Mutating a minibinder against a Leptotrichia glycosyltransferase

The target is a group 2 family glycosyltransferase from Leptotrichia hofstadii.

Target sequence: MLMKLSVGIITFNEENRIGKTLDSVKGIADEIIVVDSGSNDRTVEIALAKGAKVFVEKWKGYGPQKNSVLKKCKGEWILLIDADEVISPQLKAKIKSIINSENPSGDVYKIKLRNIAFKKEIKFGGWDDYVIRLWKNGKVKINSREVHEQYQTDSQIKK

Starting binder: MSDELFRYYARKAAQTIKRMAKYLREGSGKEEFEIEKKAAGFFLEQIAENFEELTEEQREAYRSLKSEFDKLSALGEDFFSKQ

Predicted starting complex, target first:
């Protein structure tokens, strides 16, 4: 496969955040897929300027919207992030190491939240939680729930 | 293409085209002009991909936006290539 990493993002009215998020994956993303739910601000313009491939699709709920992203990703690996999640330099280097390995330790990875910058609303104690964000294409499915979507895999989840 | 989606793309195209014109009038902002031009092209392309499904009124609106976009694109290329 010629493409190593697809970065996928769903967006709606994130003009103040999307630029930094996209900048943080520069240098590791071979493609950036943005599924936007009809932003009224400059979210789409900024995403296009940052080199993302943008698809405008009516909001279907978190699960279906994220699955629409996954269907468009062509990379060997998928990194799925929120529009306001800025990847730290340390995490960026770790992701690059994993995706370029001939024998990675696993196919599905959880990422510690403190290595991803969030909105200031993150409650105390959530920074040490791990969330599934990086996986080999085809190894994770997201159910069709509109909220509280669940990530499903038969692979062992690595940290 | 639904009428709602057409109006969305047409509105976004019109907005970005107006910003292209603004930067040309000001004679500065090459990077911002290119951002708006790329976006305007994207919004117009979404409409064009569904051209056969449009009403004649919608087709006329598209043609007007496309004509203005093409004109501003050419003027911008000429003006900003010299900076």
């Amino acid at each position: 496969m010629l493409m190593k990493l697809s970065v996928g993002i769903i967006t709606f009215n994130e003009e103040n955040r999307i630029g930094k998020t996209l900048d943080s994956v520069k240098g590791i993303a071979d493609e950036i897929i943005v599924v936007d739910s009809g932003s009224n601000d400059r979210t789409v313009e900024i995403a296009l300027a940052k080199g993302a491939k943008v698809f405008v699709e009516k909001w279907k709920g978190y699960g279906p919207q994220k699955n629409s992203v996954l269907k468009k990703c062509k990379g060997e690996w998928i990194l799925l992030i929120d529009a306001d999640e800025v990847i730290s330099p340390q995490l960026k280097a770790k992701i690059k190491s994993i995706i370029n390995s001939e024998n990675p330790s696993g196919d599905v990875y959880k990422i510690k939240l403190r290595n991803i910058a969030f909105k200031k609303e993150i409650k105390f104690g959530g920074w040490d939680d791990y969330v599934i964000r990086l996986w080999k294409n085809g190894k994770v499915k997201i159910n069709s729930r509109e909220v509280h979507e669940q990530y499903q895999t038969d692979s062992q989840i690595k940290k | 293409m639904s009428d709602e989606l057409f109006r969305y793309y047409a509105r976004k195209a019109a907005q970005t085209i107006k910003r292209m014109a603004k930067y040309l009038r000001e004679g500065s902002g090459k990077e911002e002009f290119e951002i708006e031009k790329k976006a305007a092209g994207f919004f117009l392309e979404q409409i064009a991909e569904n051209f056969e499904e449009l009403t004649e009124e919608q087709r006329e609106a598209y043609r007007s936006l496309k004509s203005e976009f093409d004109k501003l694109s050419a003027l911008g290329e000429d003006f900003f290539s010299k900076q």

All structures and outcomes here are computational predictions about the binding interface, not measurements.

1. In the starting binder, our first incumbent, K12 on helix 1 hydrogen-bonds to the backbone of target D41 and forms a salt bridge with target E45. F42 on helix 2 rests on target V44, L48 and V54. Is K12R+F42V likely to make the binder stickier? Prediction: no, far less sticky, so the incumbent stays. The variant cannot be placed reliably on the target. Valine may be too short to cover that hydrophobic patch, though either mutation could be responsible.

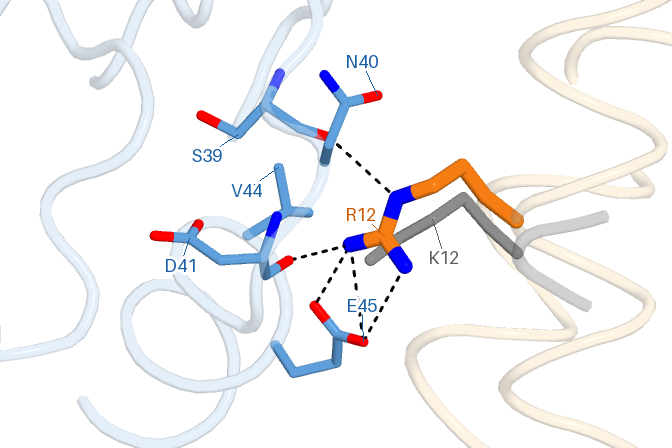
K12R near target S39, D41 and E45, with the old side chain gray, the new one orange and target residues blue. These views use one predicted model apiece and draw its polar contacts as dashes; a bond that most other predictions lack is treated as absent in the text.

2. This round pairs the same change at binder K12 with one at E77, on helix 3, which has no lasting target contact. Should K12R+E77D be considered a downgrade? Prediction: no, an upgrade, and the new incumbent. R12 keeps lysine's contacts and adds a hydrogen bond to the backbone of target S39, while D77 stays out of contact. Binder R19 now leans on target R42, and binder F43 leaves target E45. Arginine's broad guanidinium group can serve several acceptors at once, a plausible source of the gain. This also points suspicion at F42V in round 1.

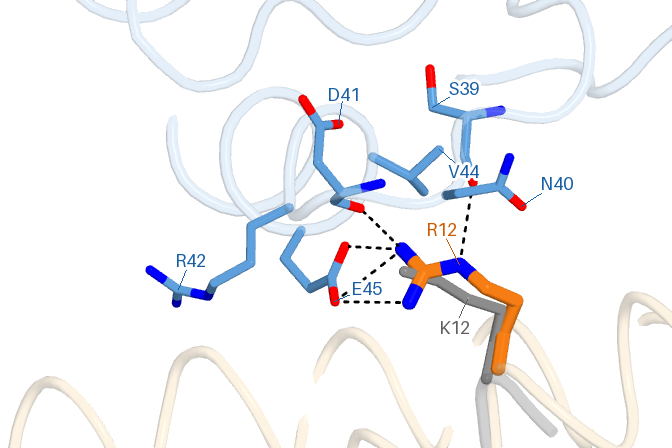
K12R beside target S39, D41 and E45.

3. Binder T16, on helix 1, lies against target E45, and binder F42 covers the hydrophobic patch. Following T16V+F42M, how does binding compare with the incumbent's? Prediction: it is much worse. V16 still meets target E45, but M42 keeps only target L48, losing V44 and V54. A narrow, flexible chain probably cannot replace the ring's broad face.

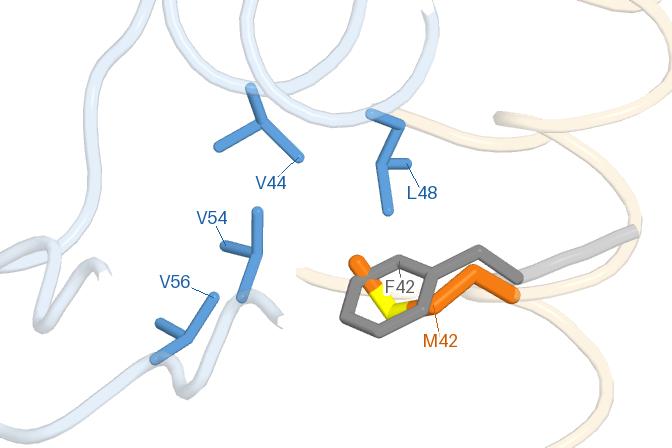
F42M beside target V44, L48, V54 and V56.

4. Binder Y8, on helix 1, sits against target G38 and V56 and hydrogen-bonds to the backbone of target S39. Binder F42 is still on its patch. If the incumbent acquires Y8M+F42Y, which way does binding move? Prediction: sharply downward. No dependable binding arrangement emerges. Methionine lacks both the ring and the hydroxyl of Y8, while Y42 brings a polar group to a greasy surface; either could hurt.

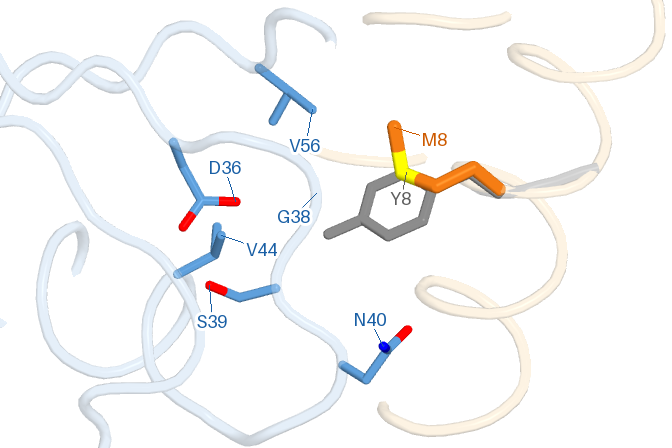
Y8M laid onto the earlier design's pose, near target G38, S39 and V56.

5. On the binder's first helix, E4 only grazes target K58, while R12 engages target S39, D41 and E45. Is E4R+R12P likely to make the binder stickier? Prediction: no, far less sticky. The binder's position becomes uncertain. Proline cannot make arginine's polar contacts and tends to break helices, and R4 may be repelled by target K58.

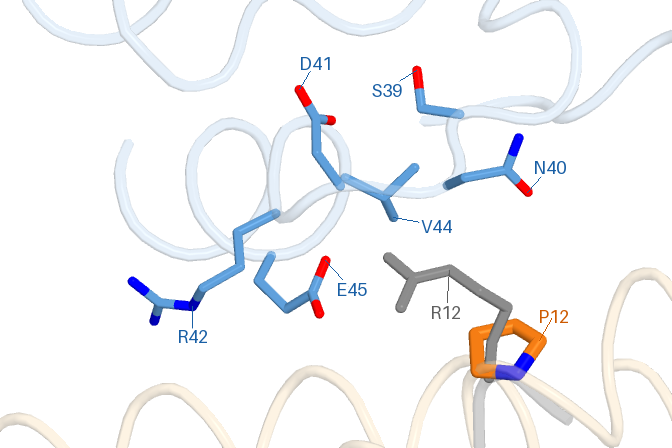
R12P laid onto the earlier design's pose, near target S39, D41 and E45.

6. Neither binder I17, on helix 1, nor F33, on helix 2, holds a contact with the target. Is I17S+F33Y a downgrade? Prediction: no, an upgrade, and it becomes the incumbent. S17 and Y33 also stay clear of the target, so contacts do not explain the gain. These more polar residues might subtly change how the helices sit together.

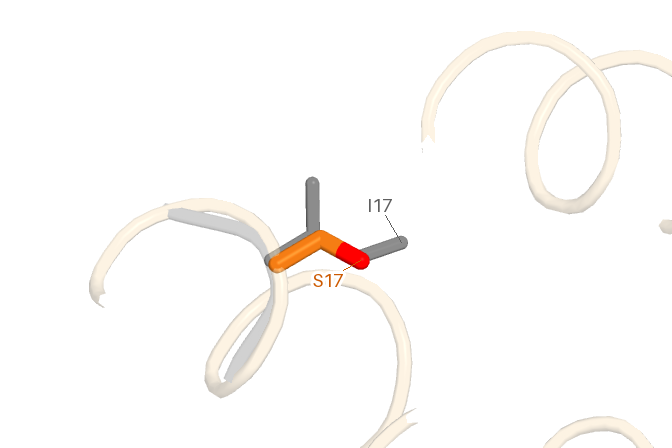
I17S, with no target residue close enough to be drawn.

7. Binder E4 brushes target K58, and binder Y8 contacts target G38, S39 and V56, with its hydrogen bond to the S39 backbone. How does E4Y+Y8F compare with the incumbent? Prediction: it binds far worse. Y4 settles against target K58. F8 keeps target G38 and V56 but loses S39, hydrogen bond included. The missing hydroxyl is a likely cause, although removing the negative charge near K58 may contribute.

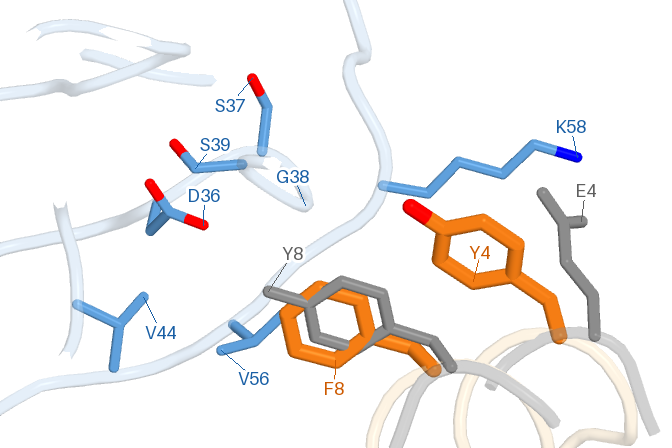
Y8F and E4Y near target G38, S39, V56 and K58.

8. On helix 1, binder L5 just reaches target V56. Binder R19 forms a salt bridge with target E45 and lies against the like-charged target R42. With L5F+R19Q, which way does binding move? Prediction: steeply downward. F5 meets target E57 and K58, Q19 loses steady contact, and binder Y8 no longer nestles against target S39 and V56. Neutral glutamine gives up the salt bridge, and the bulkier F5 may push Y8 out of place.

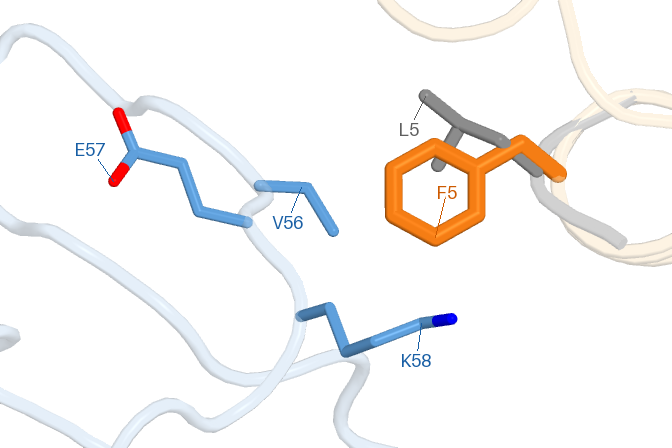
L5F beside target V56, E57 and K58.

9. Binder Y9, on helix 1, rests on target V56, while Q46, on helix 2, makes no regular contact. Is Y9L+Q46N likely to make the binder stickier? Prediction: yes, stickier, and both mutations join the incumbent. Neither L9 nor N46 touches the target steadily, so the contacts leave the improvement unexplained. The ring at position 9 appears dispensable.

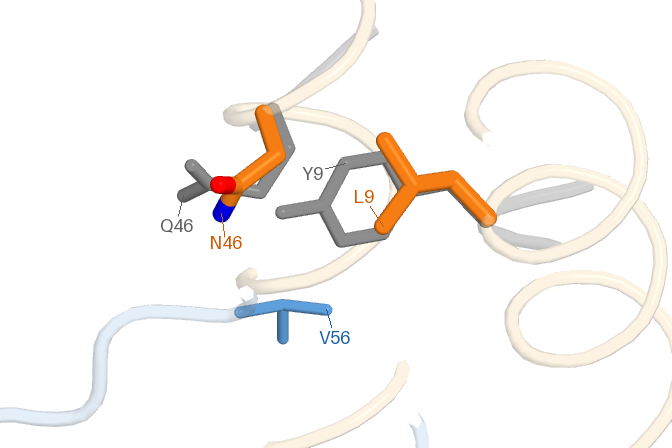
Y9L and Q46N, with target V56.

10. Binder R12 bonds to target S39, D41 and E45. The binder's own E45, on helix 2, has no stable target contact. Should R12K+E45Q be considered a downgrade? Prediction: yes, a downgrade. K12 keeps the D41 hydrogen bond and the salt bridge but loses S39, and binder I35 slips off target E45. Q45 remains out of contact. This mirrors round 2 with a different partner mutation, strengthening the inference that arginine's extra backbone bond matters.

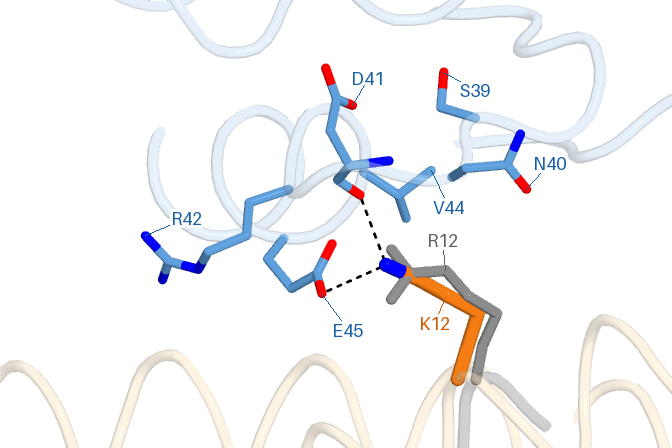
R12K beside target S39, D41 and E45.

11. Alongside binder R12 and its polar network, consider E36 on helix 2, which forms a salt bridge with target R42 but lies near the like-charged target E45. How does R12H+E36D compare with the incumbent? Prediction: it binds much worse. D36 keeps both charge relationships, but H12 merely rests on target N40. Binder R11 loses its hydrogen bond to that N40, and binder I35 leaves target E45. Histidine, shorter and mostly neutral, probably cannot span the loop and the glutamate.

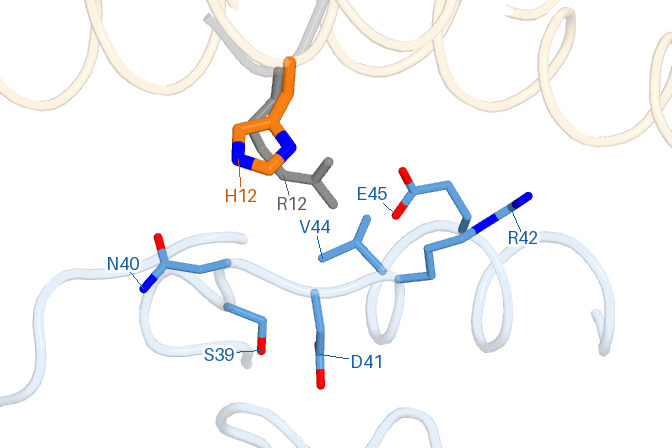
R12H near target S39, N40, D41 and E45.

12. Again binder R12 starts out paired with target E45, and binder E36 with target R42. If the incumbent acquires R12H+E36R, where does binding go? Prediction: far downward. The complex has no trustworthy arrangement. Beyond histidine's likely cost, R36 would turn an attraction to target R42 into a repulsion, and any pull toward target E45 seems insufficient to compensate.

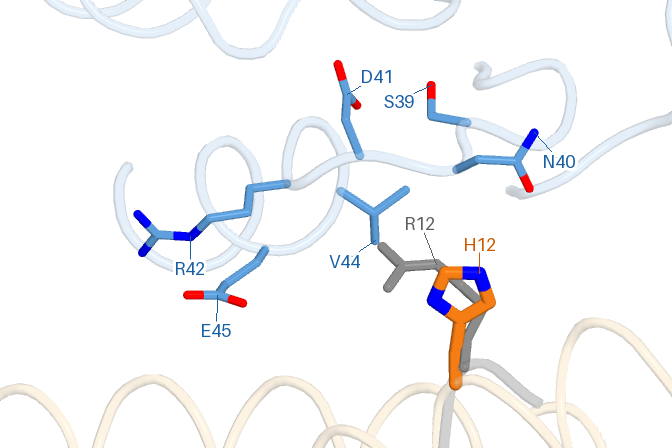
R12H near target S39, D41, R42 and E45.

13. Binder R11, on helix 1, hydrogen-bonds to target N40, and binder A39, on helix 2, sits against target E45. Is R11Q+A39L likely to make the binder stickier? Prediction: no, much less sticky. Where the variant would dock is unclear. Leucine may crowd the target helix where alanine fits closely, and the shorter glutamine may miss N40.

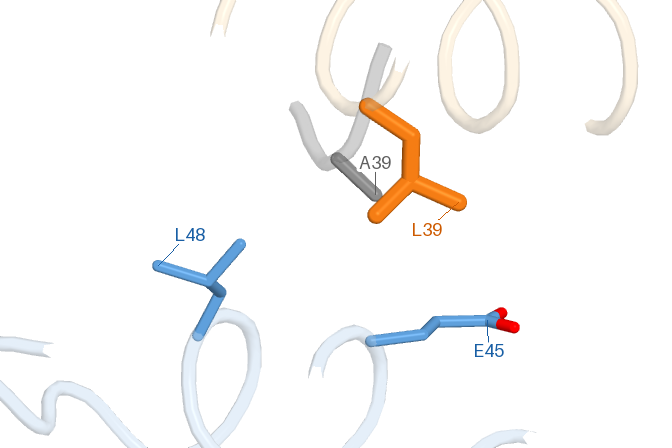
A39L beside target E45 and L48.

14. Binder E36 pairs with target R42, and binder F42 now covers target V56 as well as V44, L48 and V54. Is E36Y+F42Y a downgrade? Prediction: yes, a large one. Y42 keeps the whole patch and even adds a hydrogen bond to the backbone of target V54. Y36, however, trades its salt bridge for contact with target E45. Binder R19 loses its hold on target R42 and E45, and binder I35 leaves E45 too. The disrupted charge network plausibly outweighs the new bond.

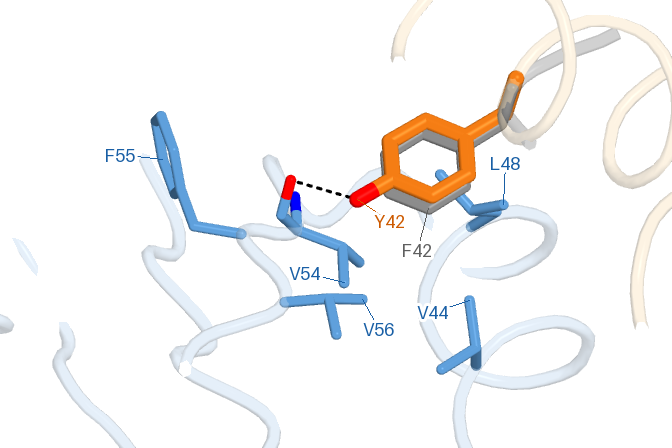
F42Y beside target V44, L48, V54 and V56.

15. Binder R11 and R12 together hydrogen-bond to target S39, N40 and D41, and R12 also pairs with target E45. How does R11L+R12Y compare with the incumbent? Prediction: it binds far worse. No convincing bound position is found. Both positive charges disappear and leucine's side chain cannot hydrogen-bond, which probably leaves this polar loop without suitable partners.

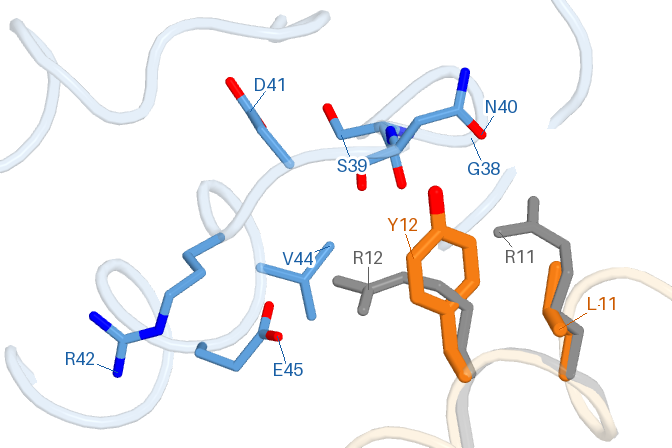
R12Y and R11L laid onto the earlier design's pose, near target S39, N40, D41 and E45.

16. On helix 2, binder I35 contacts target E45 and A49, while binder F42 covers target V44, L48, V54 and V56. With I35T+F42Q, which way does binding move? Prediction: strongly downward. The docking is too uncertain to read contacts from. Both mutations put smaller, polar side chains against nonpolar surface, presumably weakening the hydrophobic part of the interface.

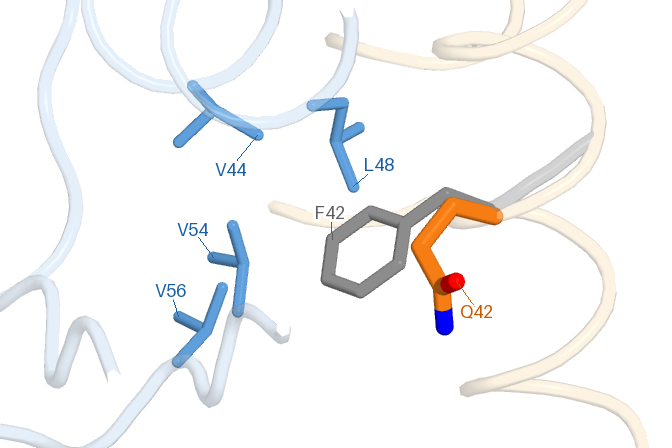
F42Q laid onto the earlier design's pose, near target V44, L48, V54 and V56.

17. Binder R11 bonds to target N40, and binder I35 lies against target E45 and A49. Is R11Y+I35L likely to make the binder stickier? Prediction: no, far less sticky. L35 preserves isoleucine's contacts, but Y11 makes none that last. The lost N40 hydrogen bond is the more visible explanation, though leucine's different shape could also matter.

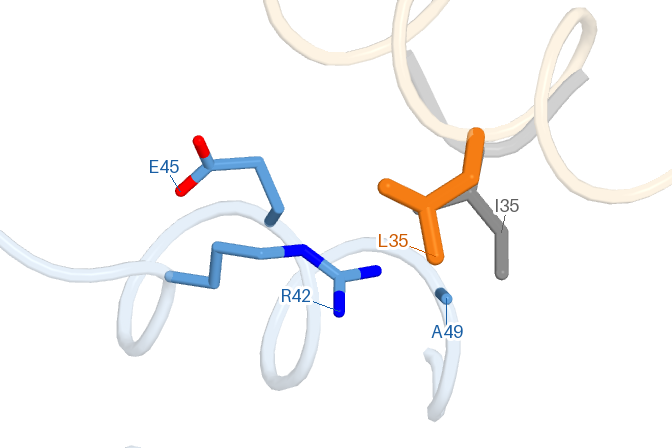
I35L beside target R42, E45 and A49.

18. Binder Y8 touches target G38, S39 and V56, and binder T16 touches target E45. Should Y8T+T16F be considered a downgrade? Prediction: yes, a severe one. The binder has no well-defined place on the target. Threonine has a hydroxyl but probably lacks the reach to bond to S39, and F16 may be too bulky beside E45.

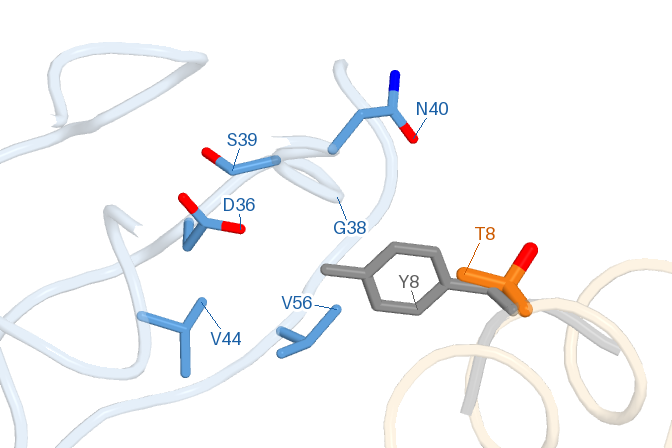
Y8T laid onto the earlier design's pose, near target G38, S39 and V56.

The best design is the incumbent from round 9, carrying Y9L+K12R+I17S+F33Y+Q46N+E77D. It has a confidently modelled interface and is predicted to bind far better than the starting binder.

Final binder: MSDELFRYLARRAAQTSKRMAKYLREGSGKEEYEIEKKAAGFFLENIAENFEELTEEQREAYRSLKSEFDKLSALGDDFFSKQ

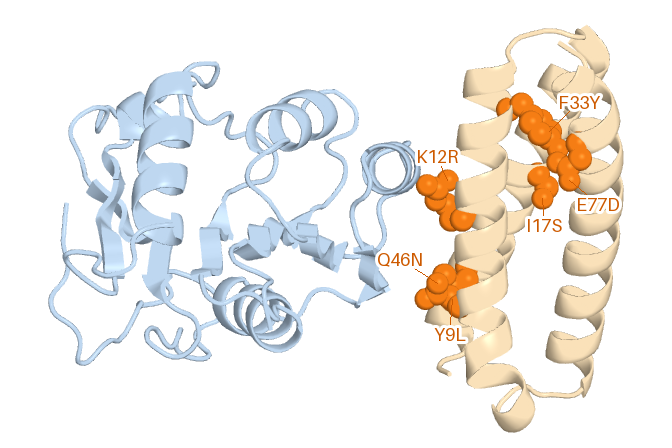
The whole final complex, with the target pale blue, the binder pale orange and side chains that differ from the start as orange spheres.

What does this target want from a binder? Every round changes two residues, so the lessons for single positions are inferences. Along the target loop from G38 to D41, the predictions favor long hydrogen-bond donors from helix 1: tyrosine at binder position 8, with both ring and hydroxyl, and arginines at 11 and 12. Around the target's charged R42 and E45, they favor complementary charges, with binder R12 and R19 pairing with E45 and binder E36 with R42.

On the hydrophobic patch of target V44, L48, V54 and V56, the predictions favor phenylalanine at binder position 42. Binder I35, K38 and F43 add contacts with target A49, L48 and V44 respectively, and the small T16 and A39 fit against target E45.

The predictions argue against shortening or neutralizing the arginines, removing the negative charge at 36, putting smaller or polar residues at 42, adding bulk at 16 or 39, and placing proline in helix 1. They favor preserving this core while exploring positions without steady target contacts, where some gains appear that the contacts cannot explain.